# Tuning a nanobody against a bacterial YdhG-like domain-containing protein

Target, the YdhG-like domain-containing protein: MSKLSEAEQVAAYIAALDHPLKPQVETLRTIIKSAGPLSERIKWNAPSYYYKEDFVTFNLHDKKAIRLIFHHPSIVAVKSDILEGDWKDRRIVYIKNAEEASSKKAELERIIKDWLQIVGG

Starting nanobody, numbered sequentially along its chain: QVQLVESGGGLVQAGGSLRLSCAASGFTFDDYVMAWFRRAPGKEREFVAAIIIIDGTTFYTDSVKGRFTISRDHAKNTVSLQMNSLRPEDTAVYYCAANWIGVGPGEERYYDYWGQGTRVTVSA

Here is the predicted structure of the unmutated complex.
Amino acid sequence: MSKLSEAEQVAAYIAALDHPLKPQVETLRTIIKSAGPLSERIKWNAPSYYYKEDFVTFNLHDKKAIRLIFHHPSIVAVKSDILEGDWKDRRIVYIKNAEEASSKKAELERIIKDWLQIVGG
Amino acid sequence: QVQLVESGGGLVQAGGSLRLSCAASGFTFDDYVMAWFRRAPGKEREFVAAIIIIDGTTFYTDSVKGRFTISRDHAKNTVSLQMNSLRPEDTAVYYCAANWIGVGPGEERYYDYWGQGTRVTVSA
């Protein structure tokens, strides 16, 4: 029996997802995948994105907002008004609805591109 | 205000069992990953076990798999660690911790709230 690829596992996870913001999860997946050469996998029971090291992971436990957890320590060098929190090694972007997914798209792409520049990618 | 209060530590002979409990208050319990870490004398604190509260998914360090069980009780907002087949190397202060971020359940740096710890001593 063939094993699913990492990308196929993410697709299967999202297909089975029971979340009120599932359409926005699909939108964010597209944004993240198009912004640069990040790979995707299921890690910590969620879609997770990496380039050499782990960078951003979905937190889908909150039914009222999607939390994008930017948990590579170098995220603190990326400046953006949508990166929330004051931790020394991580930041969160919240997406609460379709309007926010659309309005934050360009800044999410910039965050990813800036991080890839920092890590030499 | 967030509070995590451990209980259940004590002295036990090798091969014995203990059950640790962590009472949590001051946050929405279902939003968190809860974990146990331990610090043995002269060593750095290390991950033991974690549970994603909302769906019950568990994680264990290799040395405790099959011997320790982490569990949750939504009605009491508690997390427990059942420790069976205890060994002298399990001797440590055990800490309950909470991770609001929901990623990296074995990574100490993601845990923002910590209990005071409960001592477990396993005699030979």

All structures and binding effects here come from computation, not experiment.

## CDR3 and the surface around target W87

In the model, does W100F in the binder's CDR3 tighten or loosen the complex?

Result: It tightens the modelled complex greatly, and this variant becomes the current lead. Tryptophan rested against target R67, W87 and I92. Phenylalanine keeps W87 and I92, while R67 forms a salt bridge with binder D31. The smaller ring may leave room for that pairing.

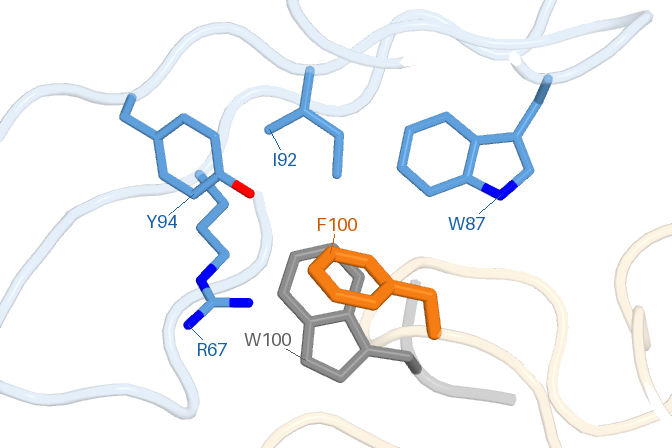
W100F beside target R67, W87 and I92, with the old side chain gray, the new one orange and target residues blue. Throughout, dashed lines are the polar contacts of just the one model drawn; only those that persist from model to model count as bonds in the text.

Up, down or flat: where does predicted binding go after the CDR3 mutations F100L, P105F and Y110W?

Result: Far down. Leucine loses target I92, binder F105 only grazes target W44, and the hydrogen bond from position 110 to target H71 disappears. Any of these could contribute.

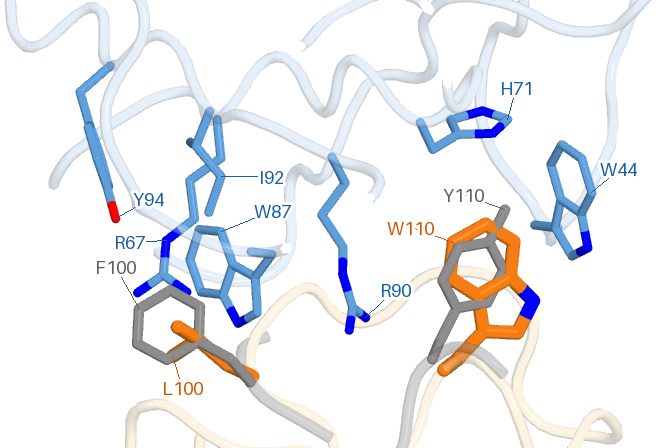
Y110W and F100L near target H71, W87, R90 and I92.

Would a variant with I52H in CDR2 and D112F in CDR3 bind less well than the current lead?

Result: Yes, it is predicted to bind much less well. Histidine adds a hydrogen bond to target H61. Phenylalanine, however, cannot reproduce the aspartate's hydrogen bond to target W87 or its salt bridge with R90, and lies against K88 instead.

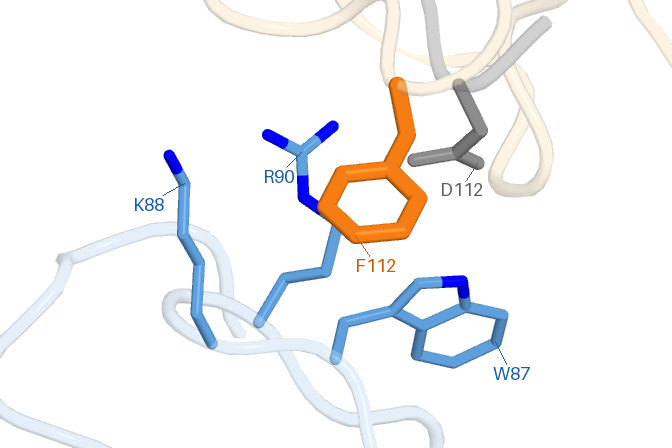
D112F with target W87, K88 and R90.

Could you say whether F100G with V103Y, both in CDR3, is likely to hurt the interaction?

Result: Yes, the predicted harm is large. No reliable pose emerges, so the new contacts are unknown. Glycine removes the ring that met target W87 and I92, and tyrosine may crowd valine's place among target W44, T57, I69 and H71.

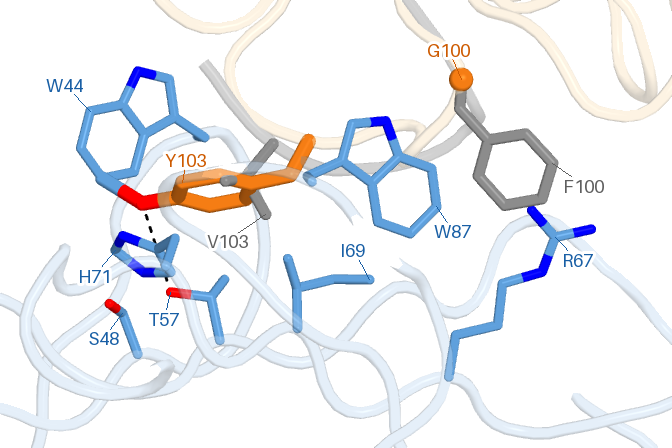
V103Y and F100G with target W44, T57, I69, H71 and W87.

Does D112Y alone strengthen the binder's hold?

Result: No, computed binding gets much weaker. Tyrosine touches target W87, but the hydrogen bond to it and the salt bridge with R90 are gone. Binder R109 also loses its salt bridge with target D89. Ring packing appears a poor substitute for a carboxylate here.

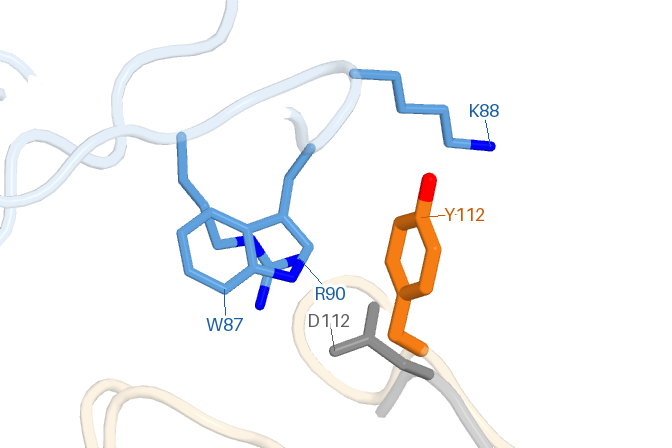
D112Y beside target W87, K88 and R90.

## CDR2, target H61 and the CDR3 loop

Do I52V in CDR2 and F100P in CDR3 tighten or loosen the modelled complex?

Result: They tighten it, and both join the current lead. Valine still contacts target H61, while proline keeps target W87 and gives up I92. The contacts do not explain the gain. Proline might steady the loop, but neither mutation is tested alone.

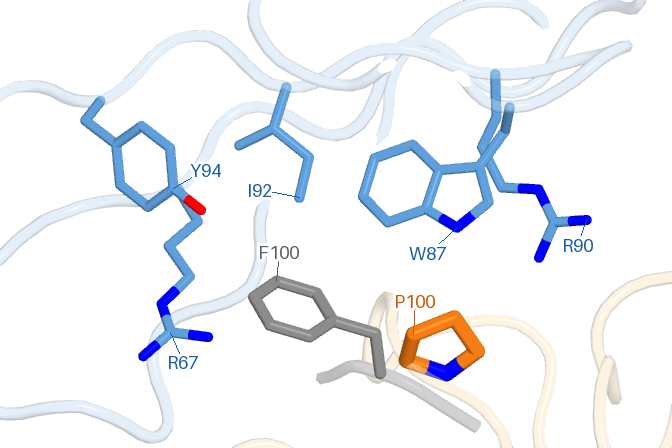
F100P near target W87, R90 and I92.

Is predicted binding up, down or flat after E107K and Y110L in CDR3?

Result: Sharply down. Lysine reverses the charge at 107 and scarcely reaches target W44, where glutamate had rested. Leucine keeps a backbone hydrogen bond to target R90 but loses tyrosine's packing and hydrogen bond with H71.

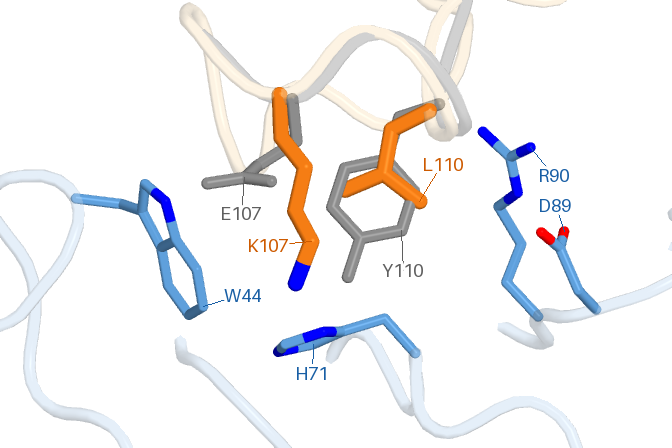
Y110L and E107K with target W44, H71 and R90.

Would I54R and D55N in CDR2, plus E107A in CDR3, leave the variant binding less well than the current lead?

Result: Yes, far less well in the model, which cannot place the binder with confidence. In the lead, binder I54 lies against target H61 and D62, binder D55 hydrogen-bonds to target H61, and binder E107 meets target W44. Disturbing both loops at once obscures the cause.

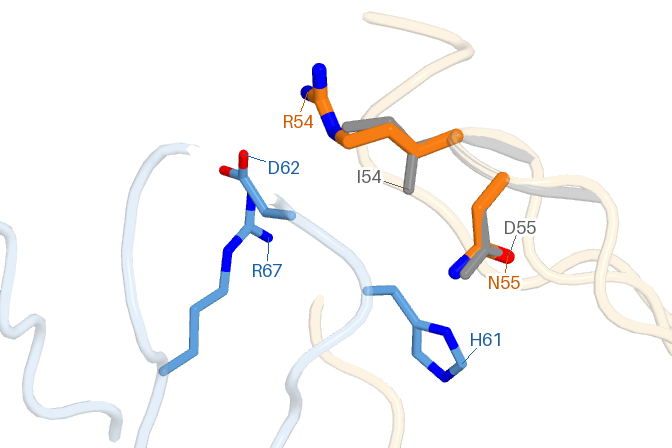
I54R and D55N laid onto the earlier design's pose, near target H61, D62 and R67.

## The middle of CDR3 and target W44, I69 and H71

Can you tell whether G102L, V103D and Y110S are likely to hurt the interaction?

Result: Yes, they are expected to hurt it badly, and the pose becomes uncertain. Aspartate brings charge to valine's largely nonpolar site among target W44, T57 and I69, which is probably costly. Serine removes the ring beside target H71, and leucine adds bulk where glycine skimmed target N59 and H61.

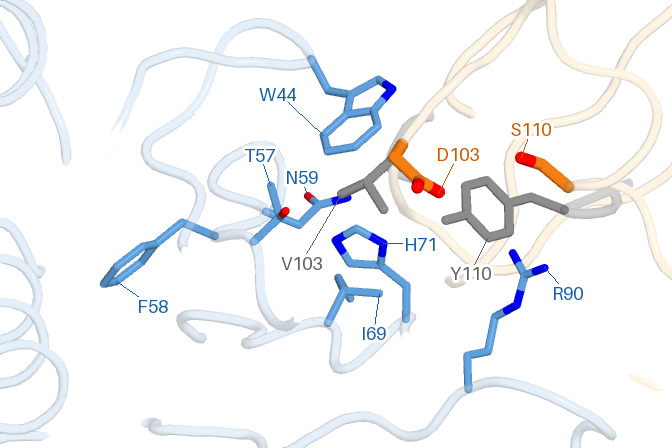
V103D and Y110S with target W44, T57, I69, H71 and R90.

Do I101Y, V103F and R109I strengthen the binder's grip?

Result: No, predicted binding falls steeply, with no dependable structure to inspect. The rings may be too large for the sites around target I69 that branched side chains filled. Isoleucine at 109 also cannot form arginine's salt bridge with target D89.

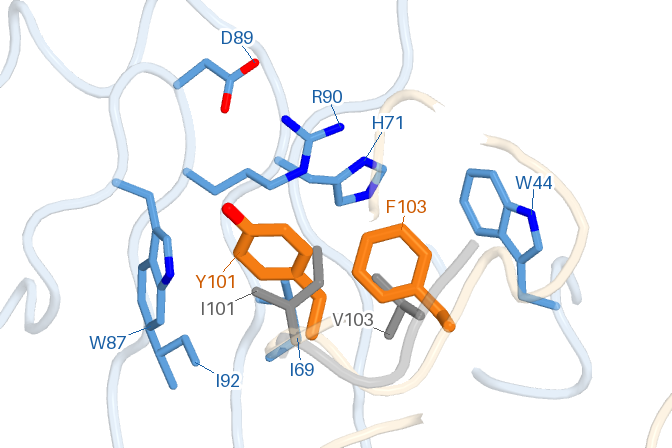
I101Y and V103F near target W44, I69, W87 and R90.

In the model, do P100D, V103F and R109K tighten or loosen the complex?

Result: They loosen the modelled complex considerably. Aspartate gains a hydrogen bond to target W87 and a salt bridge with R90, and phenylalanine reaches target H71. Yet lysine loses arginine's bonds to target D89 and the H71 backbone, and binder I101 loses its backbone hydrogen bond to target N59. New contacts need not repay lost ones.

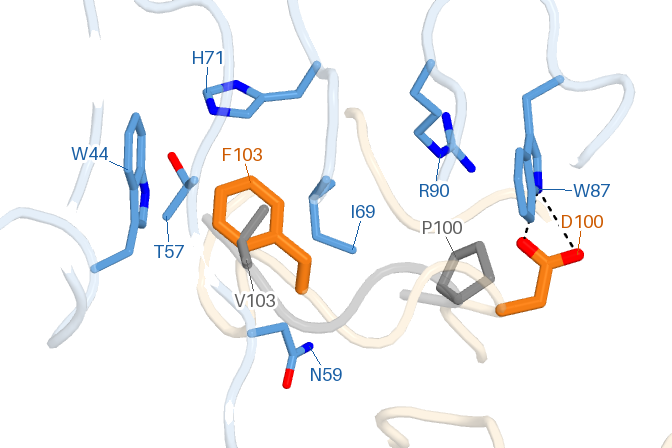
V103F and P100D with target W44, I69, H71, W87 and R90.

Up, down or flat: what is predicted for binding after I101V, G106D and Y110F?

Result: Up, and all three mutations pass into the current lead. Valine preserves isoleucine's contacts and adds target I92. Aspartate hydrogen-bonds to target W44 from a position that had no steady partner. Phenylalanine gives up tyrosine's hydrogen bonds but lies against target H71 and R90, and binder F59 now meets target N45. The credit belongs to the combination.

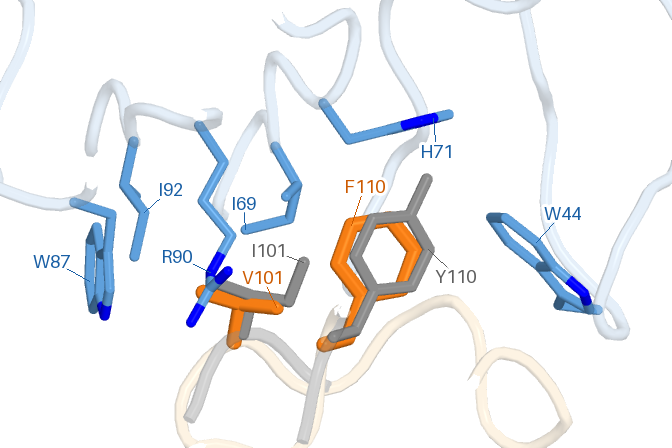
I101V and Y110F among target I69, H71, W87, R90 and I92.

Would the G104N variant bind less well than the current lead?

Result: Yes, the computed drop is large. Glycine only brushed target W44, whereas asparagine presses against it and hydrogen-bonds to target H71. Meanwhile, binder V103 and E107 both lose their packing with target W44, suggesting that a side chain here displaces its neighbours.

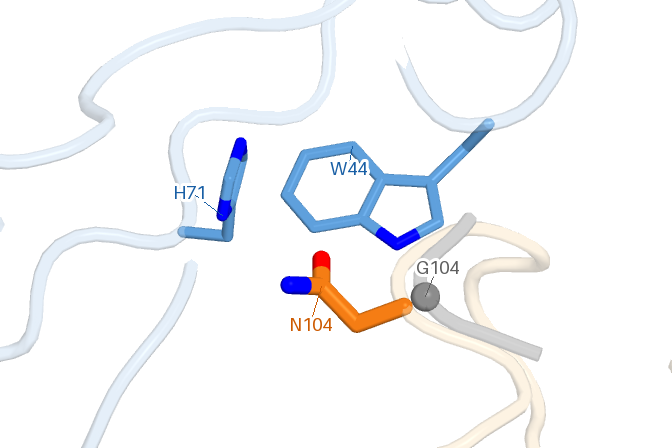
G104N with target W44 and H71.

Would you expect V103R, G104L and E107F to hurt the interaction?

Result: Yes, severely, according to the prediction, and no trustworthy pose remains. All three positions faced target W44. Arginine may be too long and too charged for valine's site, and leucine removes a glycine that the loop seems to need.

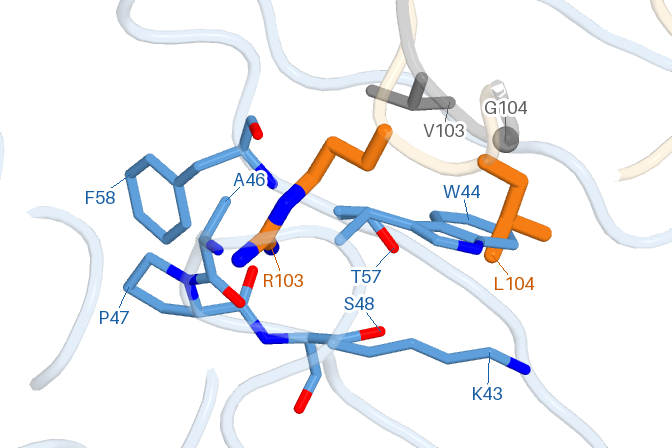
V103R and G104L laid onto the earlier design's pose, near target K43, W44 and T57.

## Polar contacts at target H61, W44 and R90

Does D55N in CDR2, with P100G and D112I in CDR3, strengthen the binder's hold?

Result: No, modelled binding is far weaker, and the binder's placement is unresolved. Asparagine removes a charge beside target H61, and glycine removes the proline ring from target W87. Isoleucine cannot make aspartate's polar bonds to target W87 and R90, a likely contributor given D112Y.

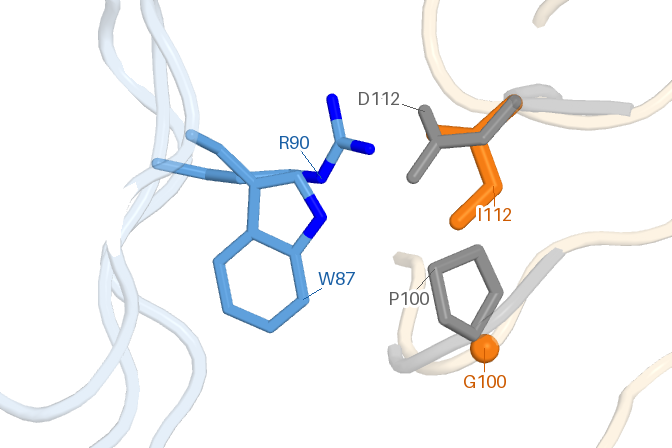
D112I and P100G laid onto the earlier design's pose, beside target W87 and R90.

Do the CDR3 mutations V103I, D106L and F110Y tighten or loosen the computed complex?

Result: They loosen it. Isoleucine reaches target H71, and tyrosine restores hydrogen bonds with target H71 and R90. However, leucine loses the hydrogen bond to target W44, binder F59 leaves target W44 and N45, and binder D112 no longer hydrogen-bonds to target W87. These losses may outweigh the gains.

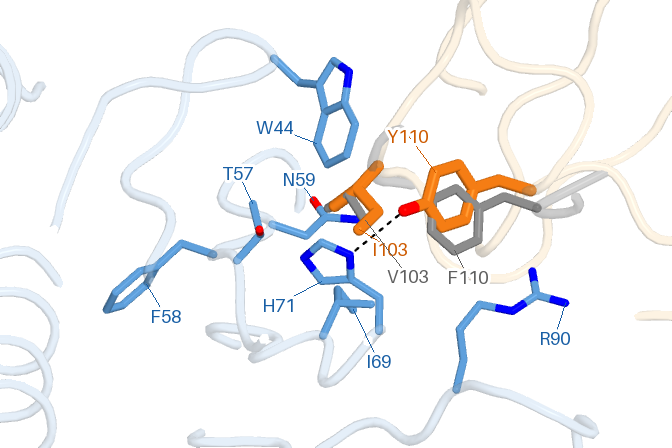
V103I and F110Y with target W44, I69, H71 and R90.

Does predicted binding go up, go down or stay flat after D112R in CDR3?

Result: It goes far down. Arginine only skims target D86 and W87, losing both the hydrogen bond to W87 and the salt bridge with R90. Charge repulsion may add to the cost, but the missing carboxylate is what every replacement at 112 shares.

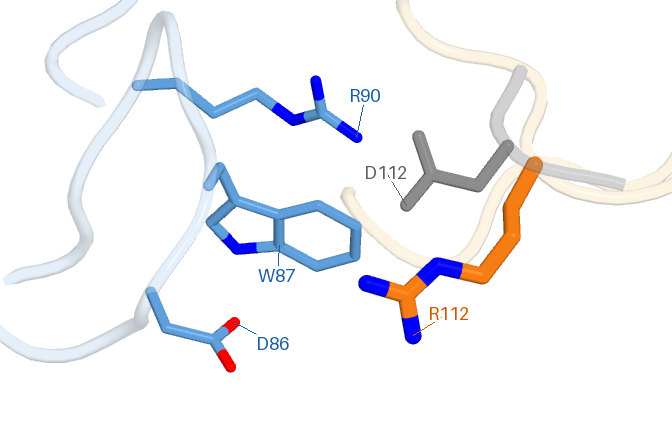
D112R near target D86, W87 and R90.

## The whole interface

The best design carries I52V, W100P, I101V, G106D and Y110F. It is predicted to bind far better than the starting nanobody, with a confidently modelled interface.

Its sequence: QVQLVESGGGLVQAGGSLRLSCAASGFTFDDYVMAWFRRAPGKEREFVAAIVIIDGTTFYTDSVKGRFTISRDHAKNTVSLQMNSLRPEDTAVYYCAANPVGVGPDEERFYDYWGQGTRVTVSA

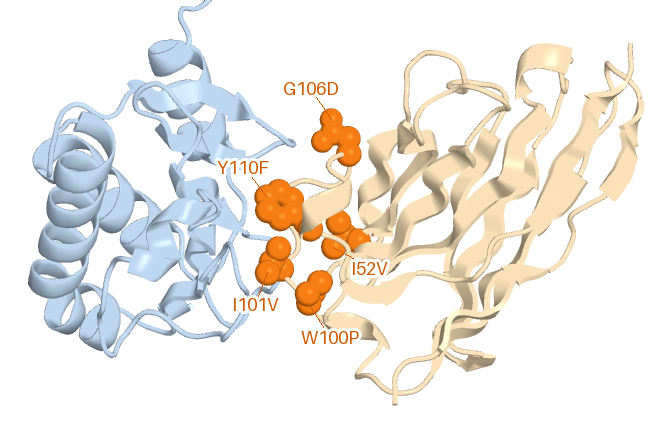
The whole final complex, with the target pale blue, the binder pale orange and side chains that differ from the start as orange spheres.

The predictions favor a CDR3 with compact nonpolar side chains: P100 against target W87, V101 among target I69, W87, R90 and I92, and V103 among target W44, T57 and I69. They also favor glycine at 104 and a phenyl ring at 110 against target H71 and R90.

Polar bonds surround this packing. The binder's V101 backbone bonds to target N59, its D106 to target W44, its R109 to target H71 and D89, and its D112 to target W87 and R90. In CDR2, binder V52, I54, D55 and T57 gather around target H61, while binder F59 covers target W44 and N45.

The clearest things to avoid are replacing binder D112 or G104, where single mutations sharply weaken predicted binding. Bulk or charge at 103 and the loss of arginine at 109 also look unfavorable, though that evidence comes only from combined mutations.